The target was a transglycosylase SLT domain-containing protein from Gammaproteobacteria.

Target sequence: MKGVAFGISLSLIPLSSMAADCFDMAGRDYKIDPDLLRAISWQESRFKIDAIGRNPVTGYGSGLMQIDSQHFNELSRYGIKPDHLLSDACLNIYTGAYYLAQA

Starting nanobody, numbered sequentially along the chain: QVQLVESGGGLVQPGGSLRLSCAASGFTFSIQIMSWVRQAPGEGFEWVSSIIGRRIRLDGDSAKGRFTTSRDDAKNTLYLQMSNLQPEDTGVYYCATLRSFGDGGYFDSWGQGTQVTVSS

Backbone model:
């Protein structure tokens, strides 16, 4: 009798893997429909956290909301580093919501 | 007219704590990224921290692990909770925001500042 025990390792879901709730949080903070933020992120990046898109006028877009590189000097004065816009989904979503709220 | 008024500074001993406040008016506070900036005597301005919305906090090297930025949008108030203060934290602390018109220097709006003195 040889039981192949498939020990299912119950791994805890990493807290950062649930950053998708940042659309809801940013929507609450900026009074923007979270589904609009999701729709923009789908259109801009197909939900790819590390997406880079060309912008023929201003340079390139970074991450979920395609934050335009023309903003990087201003954002750096707030402490927002360009490489974090490609790795921190929540920061990217909040930065995009910030610019949308300014419009 | 944009107005930012800092308060809560004072004299503390090394290792001490202070909570700074910044009362804001004249703009839609809840949609602006807000920052704390400081200037030691004879030095340039040093970015301390920023907050985006209520939840995204960005800390400069001087603030990490010791300072916590928060905001109360209902009261139009920005806060900086400082702990484990050291003599090198001495300076004038300003709250600041960039206006979204892009043409200024570093920060377009800030207050008169509040003095923090950490005496050894």
């Amino acid at each position: 009798m040889k039981g192949v025990a498939f020990g299912i390792s119950l791994s805890l879901i990493p807290l950062s893997s649930m950053a998708a709730d940042c659309f809801d949080m940013a929507g609450r903070d900026y009074k923007i429909d979270p589904d609009l933020l999701r729709a923009i992120s789908w259109q801009e990046s197909r939900f790819k956290i590390d997406a880079i898109g060309r912008n023929p006028v201003t340079g390139y877009g970074s991450g979920l909301m395609q934050i335009d590189s023309q903003h990087f000097n201003e954002l750096s004065r707030y402490g927002i580093k360009p490489d974090h816009l490609l790795s921190d989904a929540c920061l990217n979503i909040y930065t995009g919501a910030y610019y949308l709220a300014q419009a | 007219q944009v107005q930012l008024v800092e308060s809560g500074g004072g004299l503390v001993q090394p290792g001490g704590s202070l909570r700074l406040s910044c009362a804001a008016s004249g703009f839609t506070f809840s949609i602006q990224i807000m920052s704390w900036v400081r200037q030691a005597p004879g030095e340039g301005f040093e970015w301390v921290s920023s907050i985006i919305g209520r939840r995204i906090r960005l800390d400069g090297d001087s603030a990490k692990g010791r300072f916590t930025t928060s905001r109360d949008d209902a009261k139009n108030t920005l806060y900086l909770q400082m702990s484990n203060l050291q003599p090198e934290d001495t300076g004038v602390y300003y709250c600041a925001t960039l206006r979204s018109f892009g043409d200024g220097g570093y920060f377009d709006s800030w207050g008169q500042g509040t003095q923090v003195t950490v005496s050894s």

All structures were modelled, and every effect on binding is a prediction drawn from them rather than a measurement.

## Design 1: I33L

Binder I33, in CDR1, packed against target Y78 and Y98. The predicted effect of I33L on target engagement was a large reduction relative to the starting design. Leucine retained both contacts, and binder S35 now also packed on Y78. These contacts did not explain the loss, although isoleucine's branching may have fitted the tyrosines better.

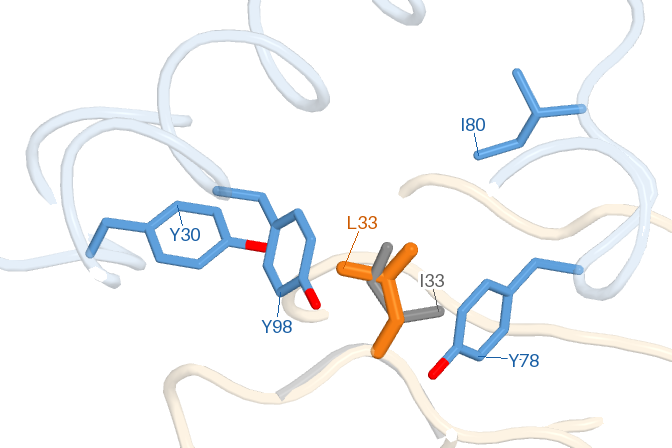
I33L with target Y30, Y78, I80 and Y98; close-ups show the old side chain in gray, the new in orange and target residues in blue. Here and below, any dashes link polar atoms that lie close in one sampled model; some don't hold up in repeat predictions, and the text doesn't count them.

## Design 2: I33T+S50Y+L58I

Alongside the change at I33, this design altered CDR2, where S50 packed on target Y78 and hydrogen-bonded to its backbone, and L58 rested on target I80. According to the model, the combination likely diminished binding greatly. No reliable pose emerged. Tyrosine may have been too bulky for the serine's place, but no mutation could be singled out.

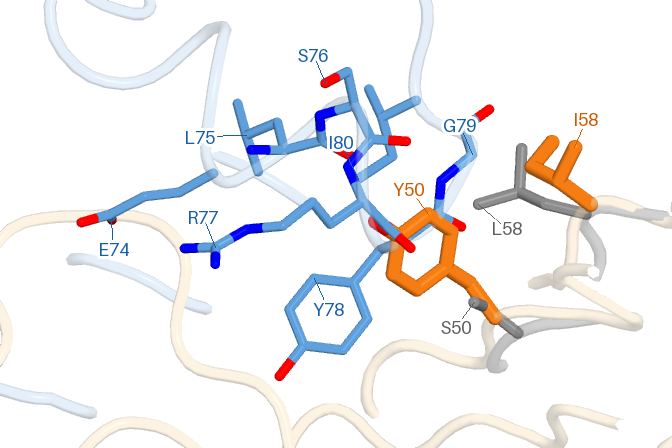
S50Y and L58I, laid onto the earlier design's pose, near target R77, Y78, G79 and I80.

## Design 3: S35V

Binder S35, in CDR1, only grazed target Y78. Set against the running best, the S35V variant was a far weaker predicted binder. Valine packed on Y78, so the added contact brought no benefit; its branched side chain may have crowded the ring.

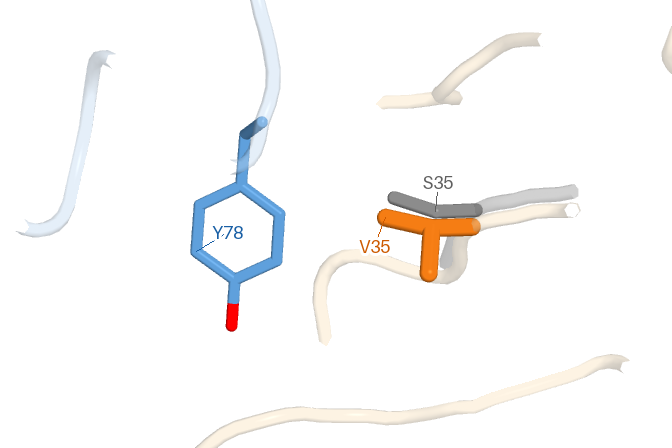
S35V beside target Y78.

## Design 4: S50L+L58I+G102K

Binder S50 and L58 engaged target Y78 and I80, respectively, while G102 in CDR3 had no lasting contact. The variant was predicted to bind much less strongly than the running best. Its placement was uncertain. Leucine could not supply the serine's side-chain hydrogen bond, one possible cause among the three mutations.

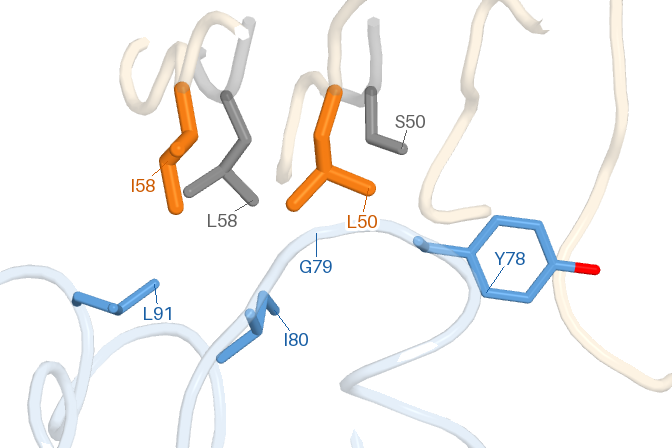
S50L and L58I with target Y78, G79, I80 and L91.

## Design 5: G53T+R55F+G102L

In CDR2, the G53 backbone hydrogen-bonded to target Y30, and R55 packed on target M25 near the like-charged R28; binder G102 made no stable contact. Modelled engagement fell sharply relative to the running best. No dependable complex was obtained. Replacing the glycines may have restricted the loops, although the loss of arginine could also have mattered.

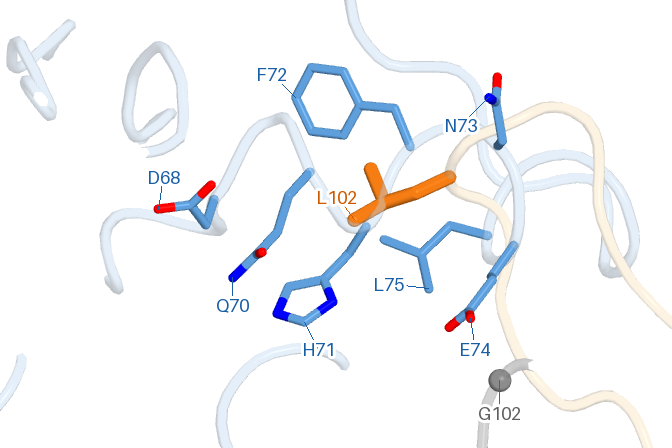
G102L, laid onto the earlier design's pose, near target Q70, H71, N73 and E74.

## Design 6: S50G

This mutation alone removed the binder side chain that packed on target Y78 and hydrogen-bonded to its backbone. From the model, S50G likely weakened binding severely. The binder could no longer be placed with confidence. Since glycine adds no bulk, the result suggested that serine itself contributed, probably by anchoring the target backbone through its hydroxyl.

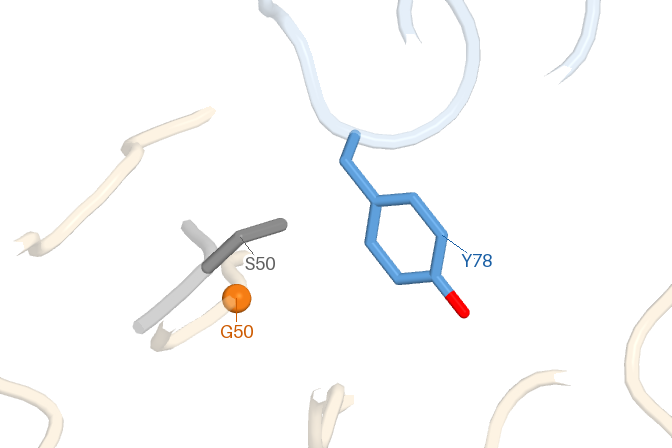
S50G beside target Y78.

## Design 7: F101G+Y106L

Neither of these aromatic CDR3 residues held a persistent target contact. Set against the running best, the variant was a stronger predicted binder, and both mutations were carried forward. G101 brushed target E74, and L106 brushed target R77. Such light contacts hardly explained the gain; shedding the rings may have let the loop settle more favorably.

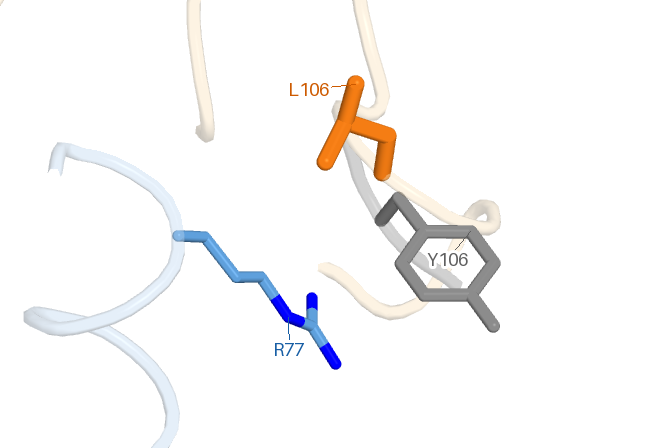
Y106L near target R77.

## Design 8: S50I+G105E

Binder S50 held target Y78, and G105 in CDR3 lay lightly against target R77. The variant appeared in the model to bind far less strongly than the running best. No convincing pose was found, although glutamate could in principle pair with R77. The loss matched earlier replacements of S50, leaving the effect of G105E unresolved.

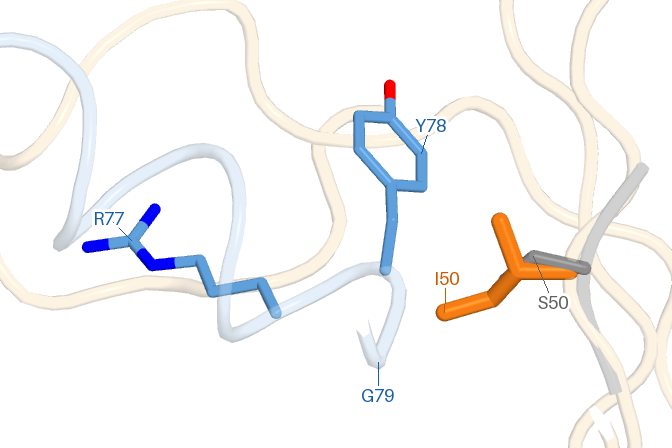
S50I, laid onto the earlier design's pose, with target R77, Y78 and G79.

## Design 9: S100K

Binder S100, in CDR3, made only glancing contact with target E74 and Q102. Predicted engagement improved with S100K, which joined the running best. The lysine formed no consistent contact, so the reason was unclear. Longer-range attraction to E74 or a shift in the loop was possible.

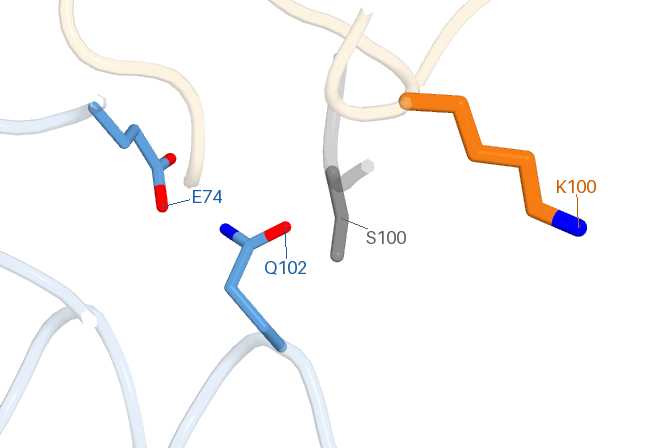
S100K with target E74 and Q102.

## Design 10: R54K+R57T+R99A

Binder R54, in CDR2, engaged target D29 through packing, a backbone hydrogen bond and a salt bridge; R57 and R99 had no regular partners. By the model's account, these mutations likely left binding about unchanged, and they were not retained. K54 preserved the packing and hydrogen bond but not the salt bridge. Binder D108 gained a salt bridge to target R77, while binder G105 lost its hydrogen bond to R77 and F107 its packing on R77 and Y78. These changes may have offset one another.

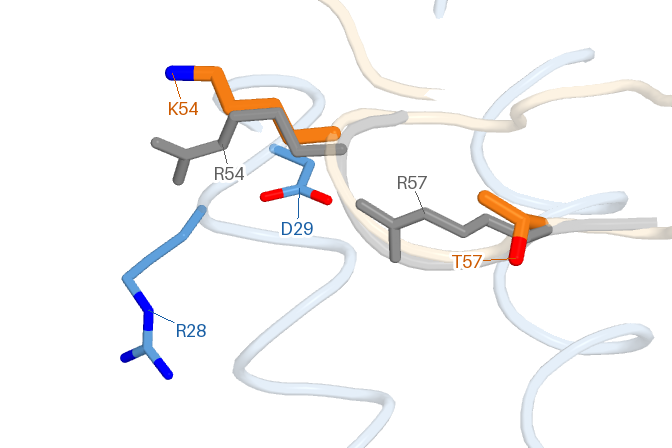
R54K and R57T with target R28 and D29.

## Design 11: Q32N

Binder Q32, in CDR1, hydrogen-bonded to target Q102. Against the running best, Q32N was a weaker predicted binder. Asparagine lost that bond and merely skimmed target Y98, while binder L98 stopped packing on target R77. The shorter side chain probably could not carry its amide far enough.

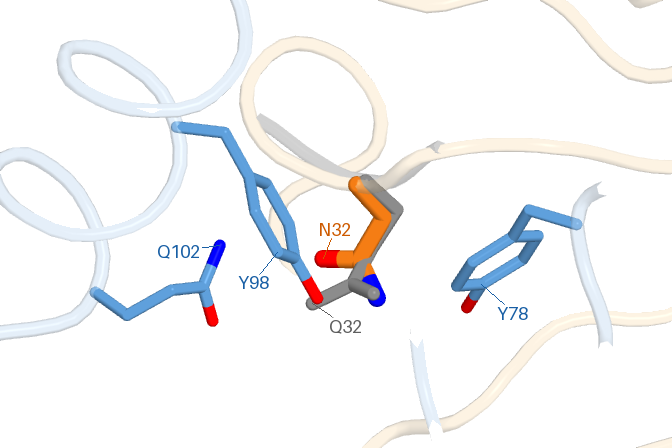
Q32N with target Y78, Y98 and Q102.

## Design 12: R54K+G105L

Binder R54 formed a salt bridge with target D29, and the G105 backbone now hydrogen-bonded to target R77. The variant was expected to bind much less strongly than the running best. L105 kept its hydrogen bond, and K54 again retained its D29 contacts apart from the salt bridge. Because design 10 had tolerated K54, leucine was the likelier cause, perhaps by straining a loop that needed glycine.

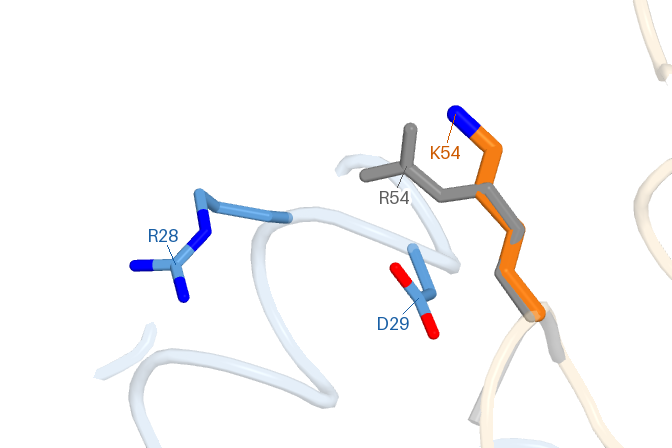
R54K near target R28 and D29.

## Design 13: S35G+R54K+G102D

Binder S35 grazed target Y78, R54 paired with target D29, and the G102 backbone by now hydrogen-bonded to target R77. Computed engagement improved, and this design became the running best. G35 still touched Y78 lightly, K54 gave up the salt bridge, and D102 had no stable partner.

Elsewhere, binder W47 gained packing on target R77, L58 gained packing on target G79, and R55 hydrogen-bonded to target Y94. Binder I56 left target C90, and binder L98 lost its R77 packing and Y78 hydrogen bond. The gain probably reflected this broader resettling, which could not be assigned to one mutation.

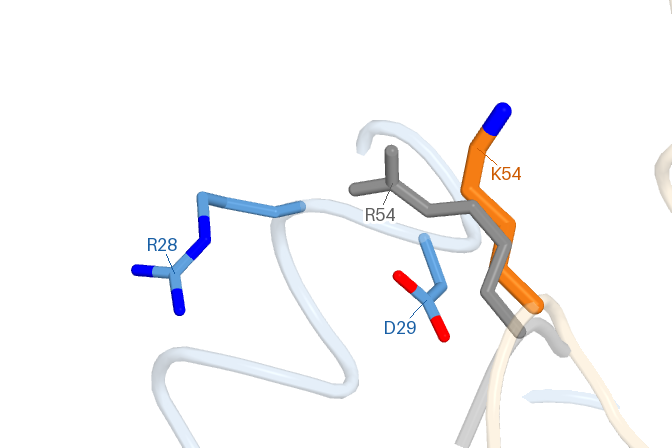
R54K near target R28 and D29.

## Design 14: S50R+L58I

Binder S50 still held target Y78, while L58 now packed on target G79, I80 and L91. The model indicated that the pair likely diminished binding greatly. No trustworthy pose resulted. Arginine probably could not reproduce serine's short-range bond, and L58I, always accompanied by a change at S50, could not be judged separately.

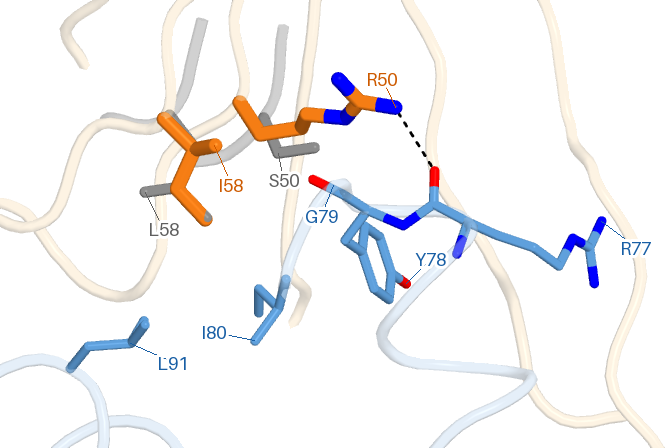
S50R and L58I with target R77, Y78, G79, I80 and L91.

## Design 15: L98Y

Binder L98, in CDR3, packed on target E74, L75 and Y78, and made a backbone hydrogen bond to target Y98. Compared with the running best, L98Y was a weaker predicted binder. The new tyrosine packed on E74, R77 and Y78, and its backbone bond switched to Y78. Binder I33 and T97 also hydrogen-bonded to Y78, but binder I31, W47 and R55 lost packing on target Y30, R77 and Y94, respectively. The larger ring may have shifted the whole interface.

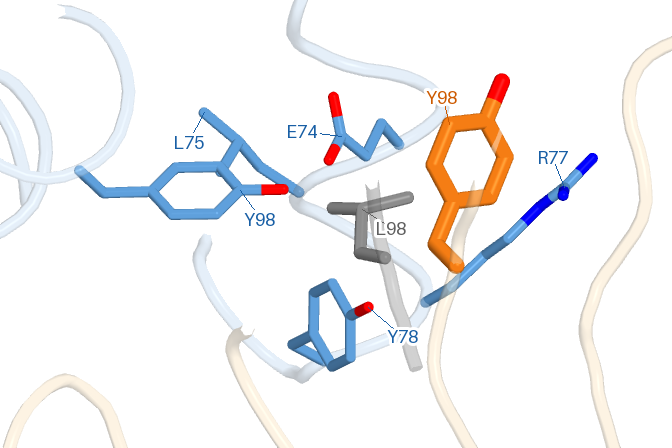
L98Y with target E74, L75, R77, Y78 and Y98.

## Design 16: M34S+R55D+G104H

Binder M34 scarcely touched target Y78, and the G104 backbone hydrogen-bonded to target Y99. Binder R55, though near target R28, now formed a salt bridge with D29, hydrogen-bonded to Y94 and packed on M25 and Y94. The variant seemed, in the prediction, to bind less strongly than the running best.

S34 remained marginal, H104 lost the Y99 bond, and D55 replaced the arginine's interactions with a like charge beside D29. Packing around binder I33, W47, L58 and L98 also shifted. Repulsion was a plausible cause, though not an isolated one.

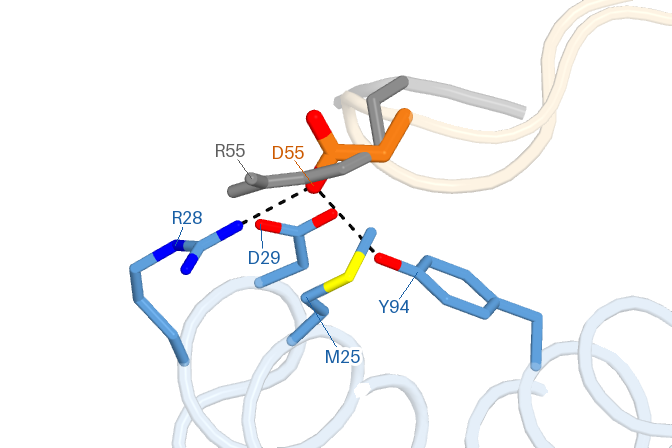
R55D with target M25, R28, D29 and Y94.

## What the predictions favored

Design 13 was the overall best, carrying S35G+R54K+S100K+F101G+G102D+Y106L. It had a confidently modelled interface and was predicted to bind far better than the starting nanobody.

Final sequence: QVQLVESGGGLVQPGGSLRLSCAASGFTFSIQIMGWVRQAPGEGFEWVSSIIGKRIRLDGDSAKGRFTTSRDDAKNTLYLQMSNLQPEDTGVYYCATLRKGDDGGLFDSWGQGTQVTVSS

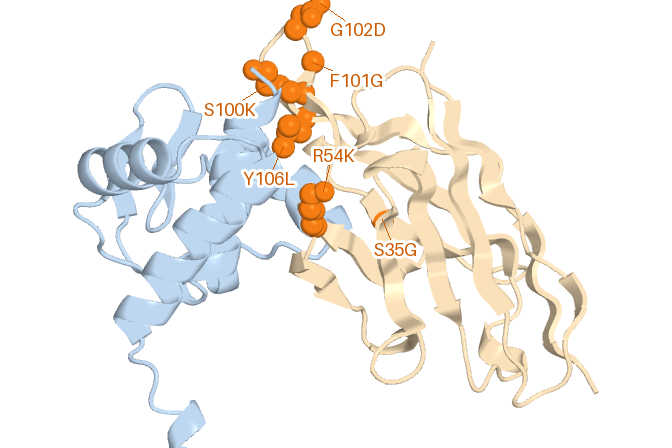
The final complex, with the target in pale blue, the binder in pale orange and side chains that differ from the start as orange spheres.

The predictions favored a close fit around target Y78, with serine at binder position 50, isoleucine at 33 and a very small residue at 35. Binder W47, I52, I56 and L58 supplied hydrophobic packing across target R77 to I80, L91 and Y94. On the polar side, the models favored glutamine at 32 to reach target Q102, and retained arginine at 55 against target D29 and Y94; a salt bridge from position 54 appeared dispensable.

In CDR3, the favored design placed leucines at 98 and 106 against target E74 and L75, with L106 also reaching H71, Y98 and Y99. Binder K100 had come to pack on target Y99 and Q102, and D108 paired with target R77. The predictions argued against replacing S50, shortening Q32, reshaping I33 or enlarging positions 35 and 98. More tentatively, since these mutations came in combination, they disfavored an acid at 55 and the replacement of glycines 53, 104 and 105.